# Editing a minibinder against a Curtobacterium GntR-type protein

The target is an HTH GntR-type domain-containing protein from Curtobacterium, possibly just one domain of it.

Target sequence: MTRSLGGAESTAARLRAAIAGGDHLPGAQLSEERLSEELGVSRNTLREAFRLLAQERLVEHVFHRGVFVRRLTPDDVRDLYAARRVLETAGVRACTPDSPALSDAVAAVDAAHTAAVTGRWGEVGTADIRFHAALVRAVPSGRLHGLMDSLLAEMRLAFLSTDDPAAFHADFVERNRAIVTALLAGDRDAAASLLGDYLDDAERTLVAAATDGTAPA

The site spans helices and nearby loops, mixing small hydrophobic side chains with charged ones. Against it lies a two-helix, 65-residue binder.

Starting binder: SVERRLRAIREYFRRFKRSVLKYMKEAKKDNSEESKKALRFVRKLYDSQREFYRIFKRRLKKEER

Predicted starting complex, target first:
Amino acid sequence: MTRSLGGAESTAARLRAAIAGGDHLPGAQLSEERLSEELGVSRNTLREAFRLLAQERLVEHVFHRGVFVRRLTPDDVRDLYAARRVLETAGVRACTPDSPALSDAVAAVDAAHTAAVTGRWGEVGTADIRFHAALVRAVPSGRLHGLMDSLLAEMRLAFLSTDDPAAFHADFVERNRAIVTALLAGDRDAAASLLGDYLDDAERTLVAAATDGTAPA
Amino acid sequence: SVERRLRAIREYFRRFKRSVLKYMKEAKKDNSEESKKALRFVRKLYDSQREFYRIFKRRLKKEER
């Protein structure tokens, strides 16, 4: 028996995927009329989907203007990375060489490598998100996993705001593999240090991109 | 154990190395600028990961003593 998502949940999932894929860039207006026709759903269903996406901080309602894909400010990026440091460091320190979470992290790094060498940079970004989510799954708390998933959905917007998402991801592919190697070696201190340097560098790059994005190029 | 962890990082690096060699062989068949760019990227990635493997291998062997 196949279960379907509720209309609003299914619609939100479709829009979330479209936003992550770059079909609707940060700052773009989401037309209720056009999207209800394109997605084959009622306007009520779409409004509910927008409410779900707003709770996830992927869209925002702008008075008199409608619904827009969110654009992260420099402070949003800093706050997001502060949260990631706490959650992901906890994940790394809970991770053992035998952890199922480590197997998932290895698979994500391998997928990123395959995508990068074949030029599929959207898939590299997806694999990067899966990698960082996998680290947090080493902590046995479904609440923390859900919080991390929300942070990473928002991170996709930050990636899309850079001029060259491919160039951004290329700089970090090797660093994730280094973290995995440290974890396989059982060196959680080295893994945490590599992760911290990674997050610091990524934050700096995305804060700069968010700062520049307030002025049209 | 140290021996198990050494085996794990060795097999992980060997699998990575096989993947790199396969892509380099395929990329060399095409003389496009995109293939040349991919080869430089994969070479950089391989060199970096070989260095990390050597570092952790040495640290694990020191721990065993």

Residues numbered 65 or below are the binder's; all higher numbers are the target's. Every structure and outcome here is computed, with no experimental check. Each candidate is built on, and compared with, the best design so far, called the reference.

## A8L+S19E

In the binder's first helix, Ala8 grazes the target's Leu184 and Ser19 hydrogen-bonds to His113. Is A8L+S19E likely to gain or lose affinity?

It is likely to gain, and becomes the reference. Leu8 brushes Pro97 and Leu184, while Glu19 finds no lasting partner. These contacts hardly explain the gain, though leucine may cover that hydrophobic edge better.

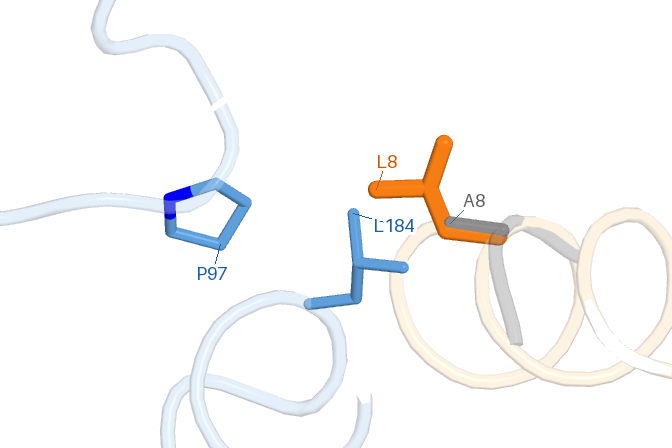
A8L beside the target's Pro97 and Leu184, with the old side chain gray, the new one orange and target residues blue. Dashes in these pictures mark polar contacts in a single prediction; the description keeps to bonds found in a majority of the models.

## R5Q+Y12N+E19M

Arg5 rests on Pro97 and Ala185, hydrogen-bonding to the latter's backbone. Tyr12 lies against Val106, Val180, Leu184 and Arg177, with a hydrogen bond to that arginine; Glu19 is free. Is binding gained or reduced with R5Q+Y12N+E19M?

Predicted binding is greatly reduced, and the binder cannot be placed reliably. Small, polar asparagine probably cannot replace a ring on this hydrophobic patch, although losing Arg5 may matter too.

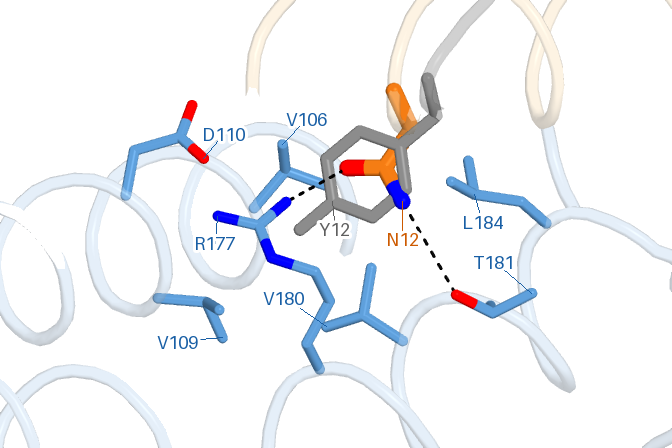
Y12N amid the target's Val106, Arg177, Val180 and Leu184.

## R5K+L8Y+K44E

Arg5 holds Ala185, Leu8 skims Pro97 and Leu184, and Lys44, in the second helix, just reaches Glu174. Does R5K+L8Y+K44E retain, exceed or fall short of the reference's binding?

It is predicted to fall far short, with no trustworthy placement. Lysine keeps the charge but lacks arginine's broad hydrogen-bonding tip; tyrosine might crowd the edge, and Glu44 might repel Glu174.

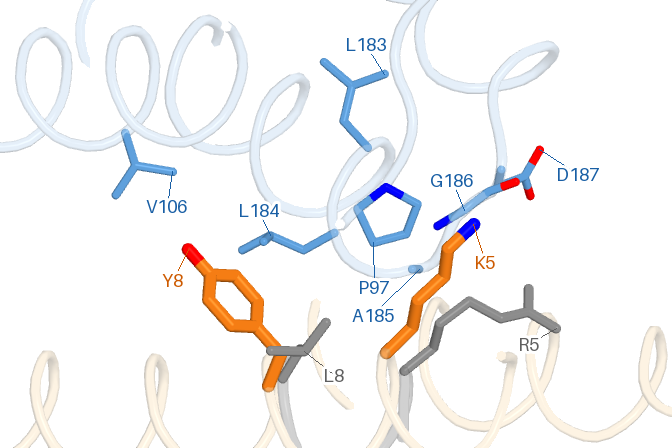
R5K and L8Y laid onto the reference's pose, near the target's Pro97, Leu184 and Ala185.

## R4F+I55Y+R65Q

Arg4 forms a salt bridge with Asp98, whereas Ile55 and Arg65 stay off the target. Does R4F+I55Y+R65Q weaken binding?

No, predicted binding looks unaffected, and the reference stays. Phe4 grazes Pro97, Tyr55 and Gln65 remain uninvolved, and Leu8 settles onto Leu184. The bridge seems dispensable, perhaps because water competes for such peripheral charges.

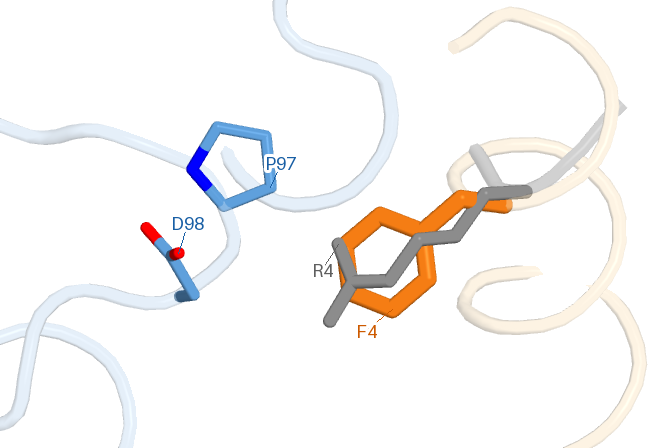
R4F beside the target's Pro97 and Asp98.

## F16Y+F52V+R59K

Phe16 leans on Arg177, Phe52 covers Ala178, and Arg59 pairs with Asp187. Is F16Y+F52V+R59K likely to gain or lose affinity?

A large gain is predicted, and all three edits carry forward. Tyr16 and Lys59 keep the same partners, while Val52 meets Thr181 as well as Ala178. Phe41 reaches Trp121, though Leu45 leaves His113 and Ser48 loses its hydrogen bond to Glu174. Compact valine may seat the helix better, but no edit can be credited alone.

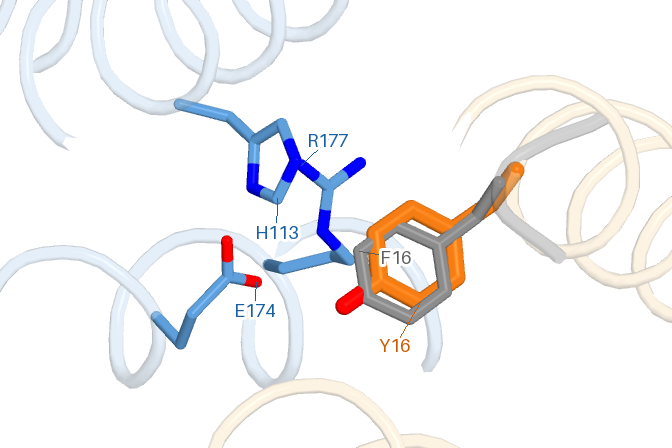
F16Y near the target's His113, Glu174 and Arg177.

## L45S+K59L+L60M

Leu45 sits on Val173 and Glu174, Lys59 bridges to Asp187, and Leu60 touches Ala185. Is binding gained or reduced with L45S+K59L+L60M?

It is reduced in the prediction. Ser45 keeps only Glu174, Leu59 disengages, and Met60 stays on Ala185; Phe41 trades Trp121 for Val173. The missing salt bridge and shorter side chain at 45 are plausible costs.

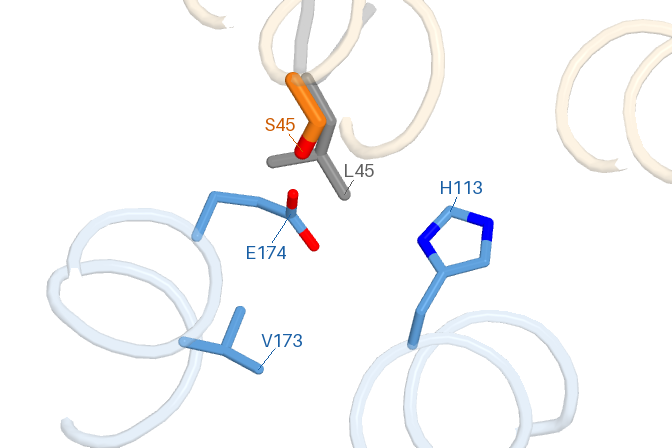
L45S near the target's His113, Val173 and Glu174.

## R5M+F56L+L60K

Arg5 and Leu60 both meet Ala185, and Phe56 spreads across Thr181, Ala182, Ala185, Asp187 and Ala190. Does R5M+F56L+L60K match, beat or trail the reference?

It is expected to trail badly, and its position becomes uncertain. All three edits disturb the Ala185 neighborhood: methionine cannot make arginine's hydrogen bond, leucine offers less surface, and lysine brings charge to a nonpolar contact.

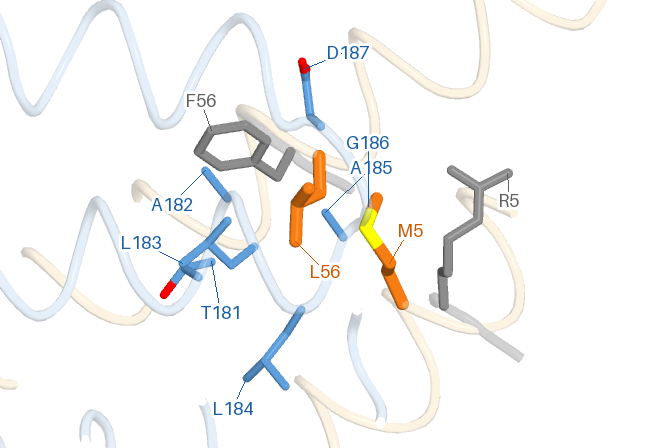
F56L and R5M laid onto the reference's pose, around the target's Thr181, Ala182, Ala185 and Asp187.

## Y12F+V20T+L45K

Tyr12 covers its hydrophobic patch and hydrogen-bonds to Arg177, Val20 grazes His113, and Leu45 rests on Val173 and Glu174. Does Y12F+V20T+L45K weaken binding?

No, it strengthens predicted binding, giving a new reference. Phe12 adds Val109 and Thr181 to the patch and bonds to Arg177 through its own backbone. Thr20 hydrogen-bonds to His113, Lys45 lies along Glu174, and Glu19 now meets His113 and hydrogen-bonds to Thr114. Tyr23's hydrogen bond and Val42's contact with Val117 vanish, as does Phe41's with Trp121. A snugger ring and new polar contacts may outweigh those losses.

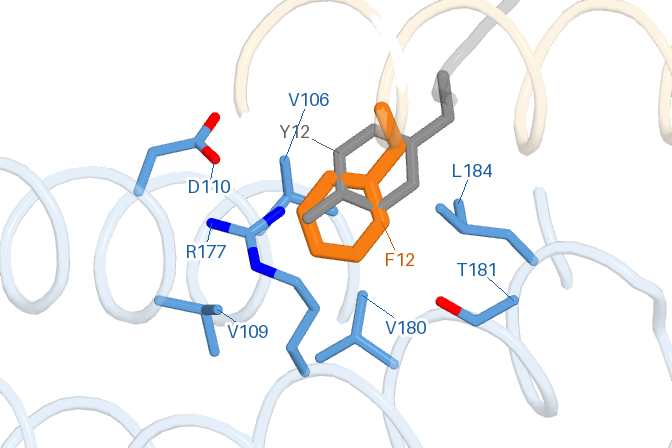
Y12F amid the target's Val106, Val109, Arg177, Thr181 and Leu184.

## I9Y+F12W

Ile9 nestles against Thr181, Leu184 and Ala185, one turn from Phe12 in its patch. Is I9Y+F12W likely to gain or lose affinity?

It is likely to lose a great deal, and no dependable binding arrangement emerges. Enlarging both neighbors probably overfills the space.

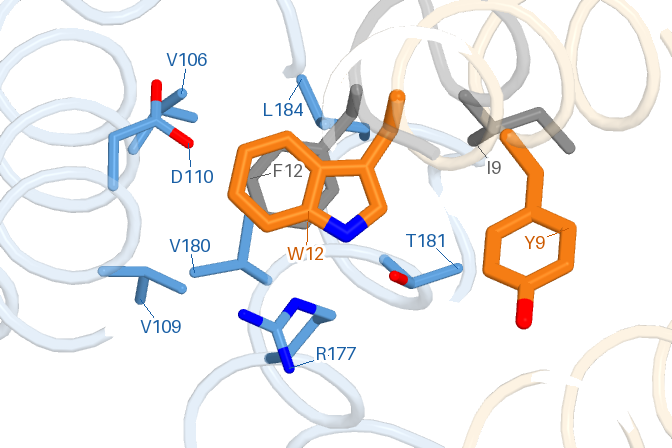
F12W and I9Y near the target's Val106, Val180, Thr181 and Leu184.

## R40K+F41M

Arg40 has no regular target partner, and Phe41 rests on Ala170. Is binding gained or reduced with R40K+F41M?

Neither; predicted binding is about unchanged, so the reference stands. Lys40 and Met41 both stay clear of the target, suggesting that the Ala170 contact contributes little.

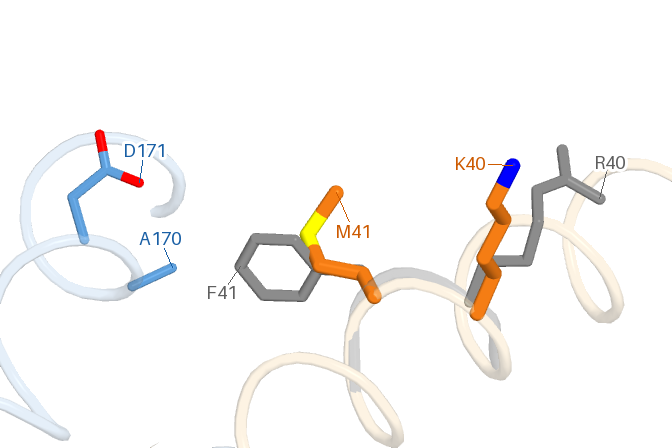
F41M and R40K beside the target's Ala170 and Asp171.

## F12R+T20K+Q49Y

Phe12 fills its patch and Thr20 hydrogen-bonds to His113. Gln49 lies against Glu174 and Arg177, hydrogen-bonding to the glutamate's backbone. Does F12R+T20K+Q49Y retain, exceed or fall short of the reference's binding?

The prediction puts it far short, without a credible placement. Arg12 would put positive charge among hydrophobic residues and beside Arg177, while the other edits threaten existing hydrogen bonds.

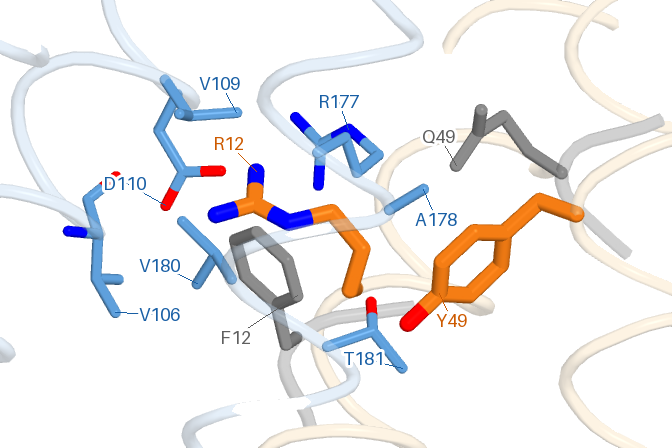
F12R and Q49Y laid onto the reference's pose, near the target's Val106, Arg177 and Thr181.

## F12L+Y16W+K45Y

Beside Phe12's patch, Tyr16 leans on His113 and Arg177; Lys45 touches Glu174. Does F12L+Y16W+K45Y weaken binding?

Yes, severely, by prediction. Leu12 keeps only Arg177, although Trp16 retains both partners and Tyr45 adds Asp171. Arg5 no longer rests on Ala185, and Glu19 leaves Thr114. Hydrophobicity alone seems insufficient at 12 without the ring's reach.

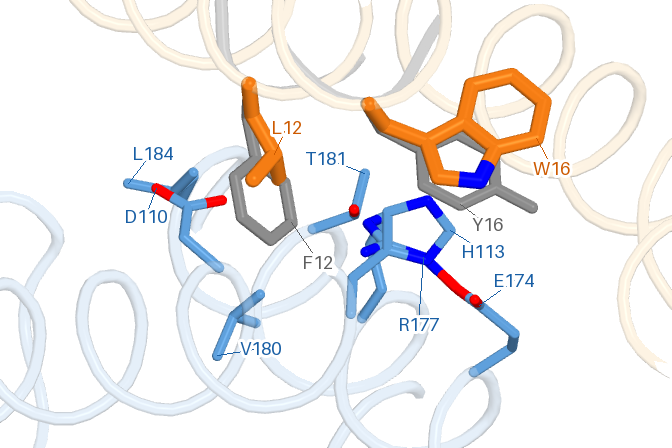
F12L and Y16W near the target's His113, Arg177, Val180 and Leu184.

## Q49Y+K59V

Gln49 bonds to Glu174's backbone, and Lys59 pairs with Asp187. Is Q49Y+K59V likely to gain or lose affinity?

A large loss is expected. Tyr49 abandons Glu174, staying on Arg177 and hydrogen-bonding to Thr181, which Phe12 no longer touches. Val59 loses the bridge. The new hydrogen bond apparently cannot repay these losses.

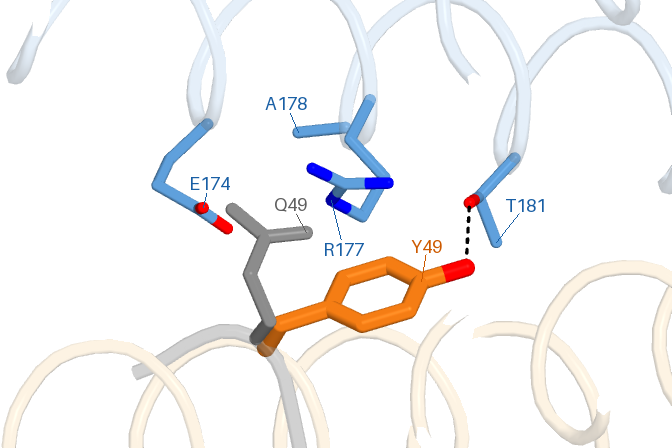
Q49Y among the target's Glu174, Arg177, Ala178 and Thr181.

## F12Q+K45N+F56D

Phe12 and Phe56 each cover a largely nonpolar patch, and Lys45 lies along Glu174. Is binding gained or reduced with F12Q+K45N+F56D?

Modelled binding is sharply reduced, and where the binder sits is unclear. Both rings give way to polar groups that are costly to bury, and Asp56 may also repel Asp187.

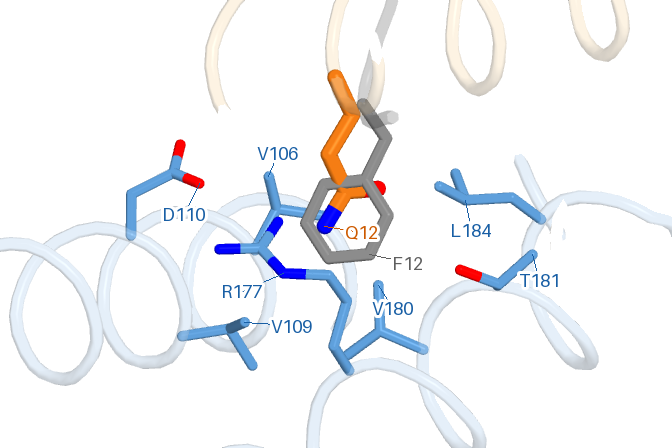
F12Q amid the target's Val106, Val109, Val180 and Leu184.

## R4K+F12V+Q49G

Arg4 pairs with Asp98, Phe12 spans its patch, and Gln49 meets Glu174 and Arg177. Does R4K+F12V+Q49G match, beat or trail the reference?

It is predicted to trail by far. Lys4 preserves the bridge, but Val12 reaches only Val106 and Leu184, Gly49 offers only a backbone hydrogen bond to Glu174, and Glu19 leaves Thr114. The smaller residues probably hollow out the interface, and glycine may loosen the helix.

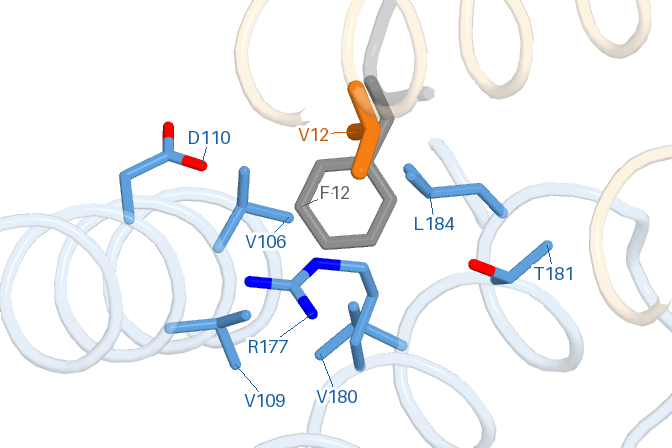
F12V near the target's Val106, Arg177, Val180 and Leu184.

## L8I+E19N+F56R

Leu8 rests on Leu184. Glu19 touches His113, Thr114 and Val117, hydrogen-bonding to the threonine, and Phe56 covers its alanine-rich patch. Does L8I+E19N+F56R weaken binding?

Yes, predicted binding drops steeply, and no convincing complex appears. Even with Asp187 nearby, arginine probably suits those alanines poorly, though the other edits may share the cost.

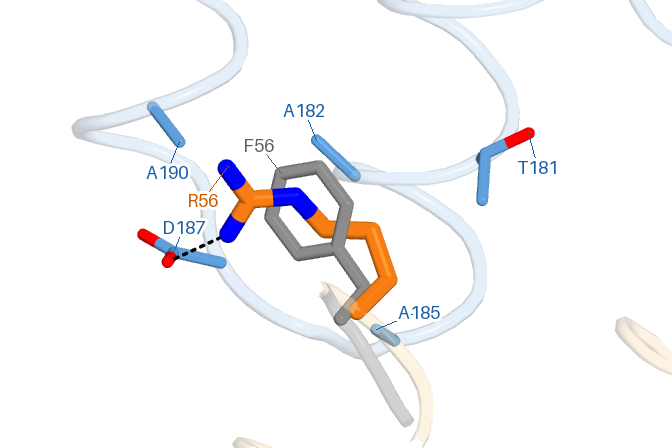
F56R near the target's Ala182, Ala185, Asp187 and Ala190.

## Y16F+Q49K+V52M

Tyr16 and Gln49 flank Arg177, with Gln49 bonded to Glu174's backbone; Val52 sits on Ala178 and Thr181. Is Y16F+Q49K+V52M likely to gain or lose affinity?

It is likely to lose heavily. Phe16 keeps His113 and Arg177, while Lys49 keeps its neighbors but loses the hydrogen bond. Met52 and Tyr53 reach Arg177, the latter hydrogen-bonding to it. Phe12 swaps Thr181 for Asp110, and Glu19 leaves Thr114. Extra bulk and positive charge beside Arg177 may shift the fit.

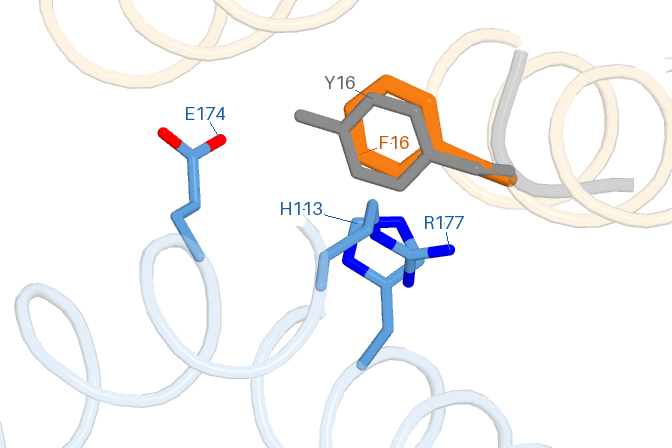
Y16F near the target's His113, Glu174 and Arg177.

## What this target wants

The best design carries A8L+Y12F+F16Y+S19E+V20T+L45K+F52V+R59K. It is predicted to bind far better than the start, with a confidently modelled interface.

Final binder: SVERRLRLIREFFRRYKRETLKYMKEAKKDNSEESKKALRFVRKKYDSQREVYRIFKRKLKKEER

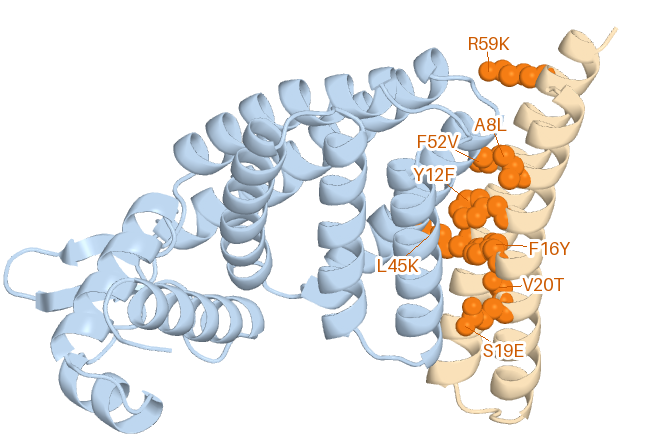
The final complex, with the target pale blue, the binder pale orange and side chains that differ from the start as orange spheres.

Because edits came in groups, single-position preferences are inferences. The predictions favor two aromatic anchors on the binder: Phe12, or tyrosine, in the target's patch around Val106, Val180 and Leu184, and Phe56 over Ala182, Ala185 and Ala190. Moderate-sized hydrophobic residues, Leu8, Ile9, Val52 and Leu60, pack around them, with Tyr16 against His113 and Arg177.

They also favor well-placed polar groups: Arg5 and Gln49 bonding to the target's backbone, Glu19 and Thr20 facing Thr114 and His113, Lys45 beside Glu174, and a positive charge at 59 for Asp187. Arg15's bridge to Asp110 is never tested, while positions 4, 40, 41, 55 and 65 appear tolerant.

The predictions argue against shrinking either anchor or making it polar or charged, enlarging 9 and 12 together, replacing Arg5 or Gln49, and removing the charge at 59.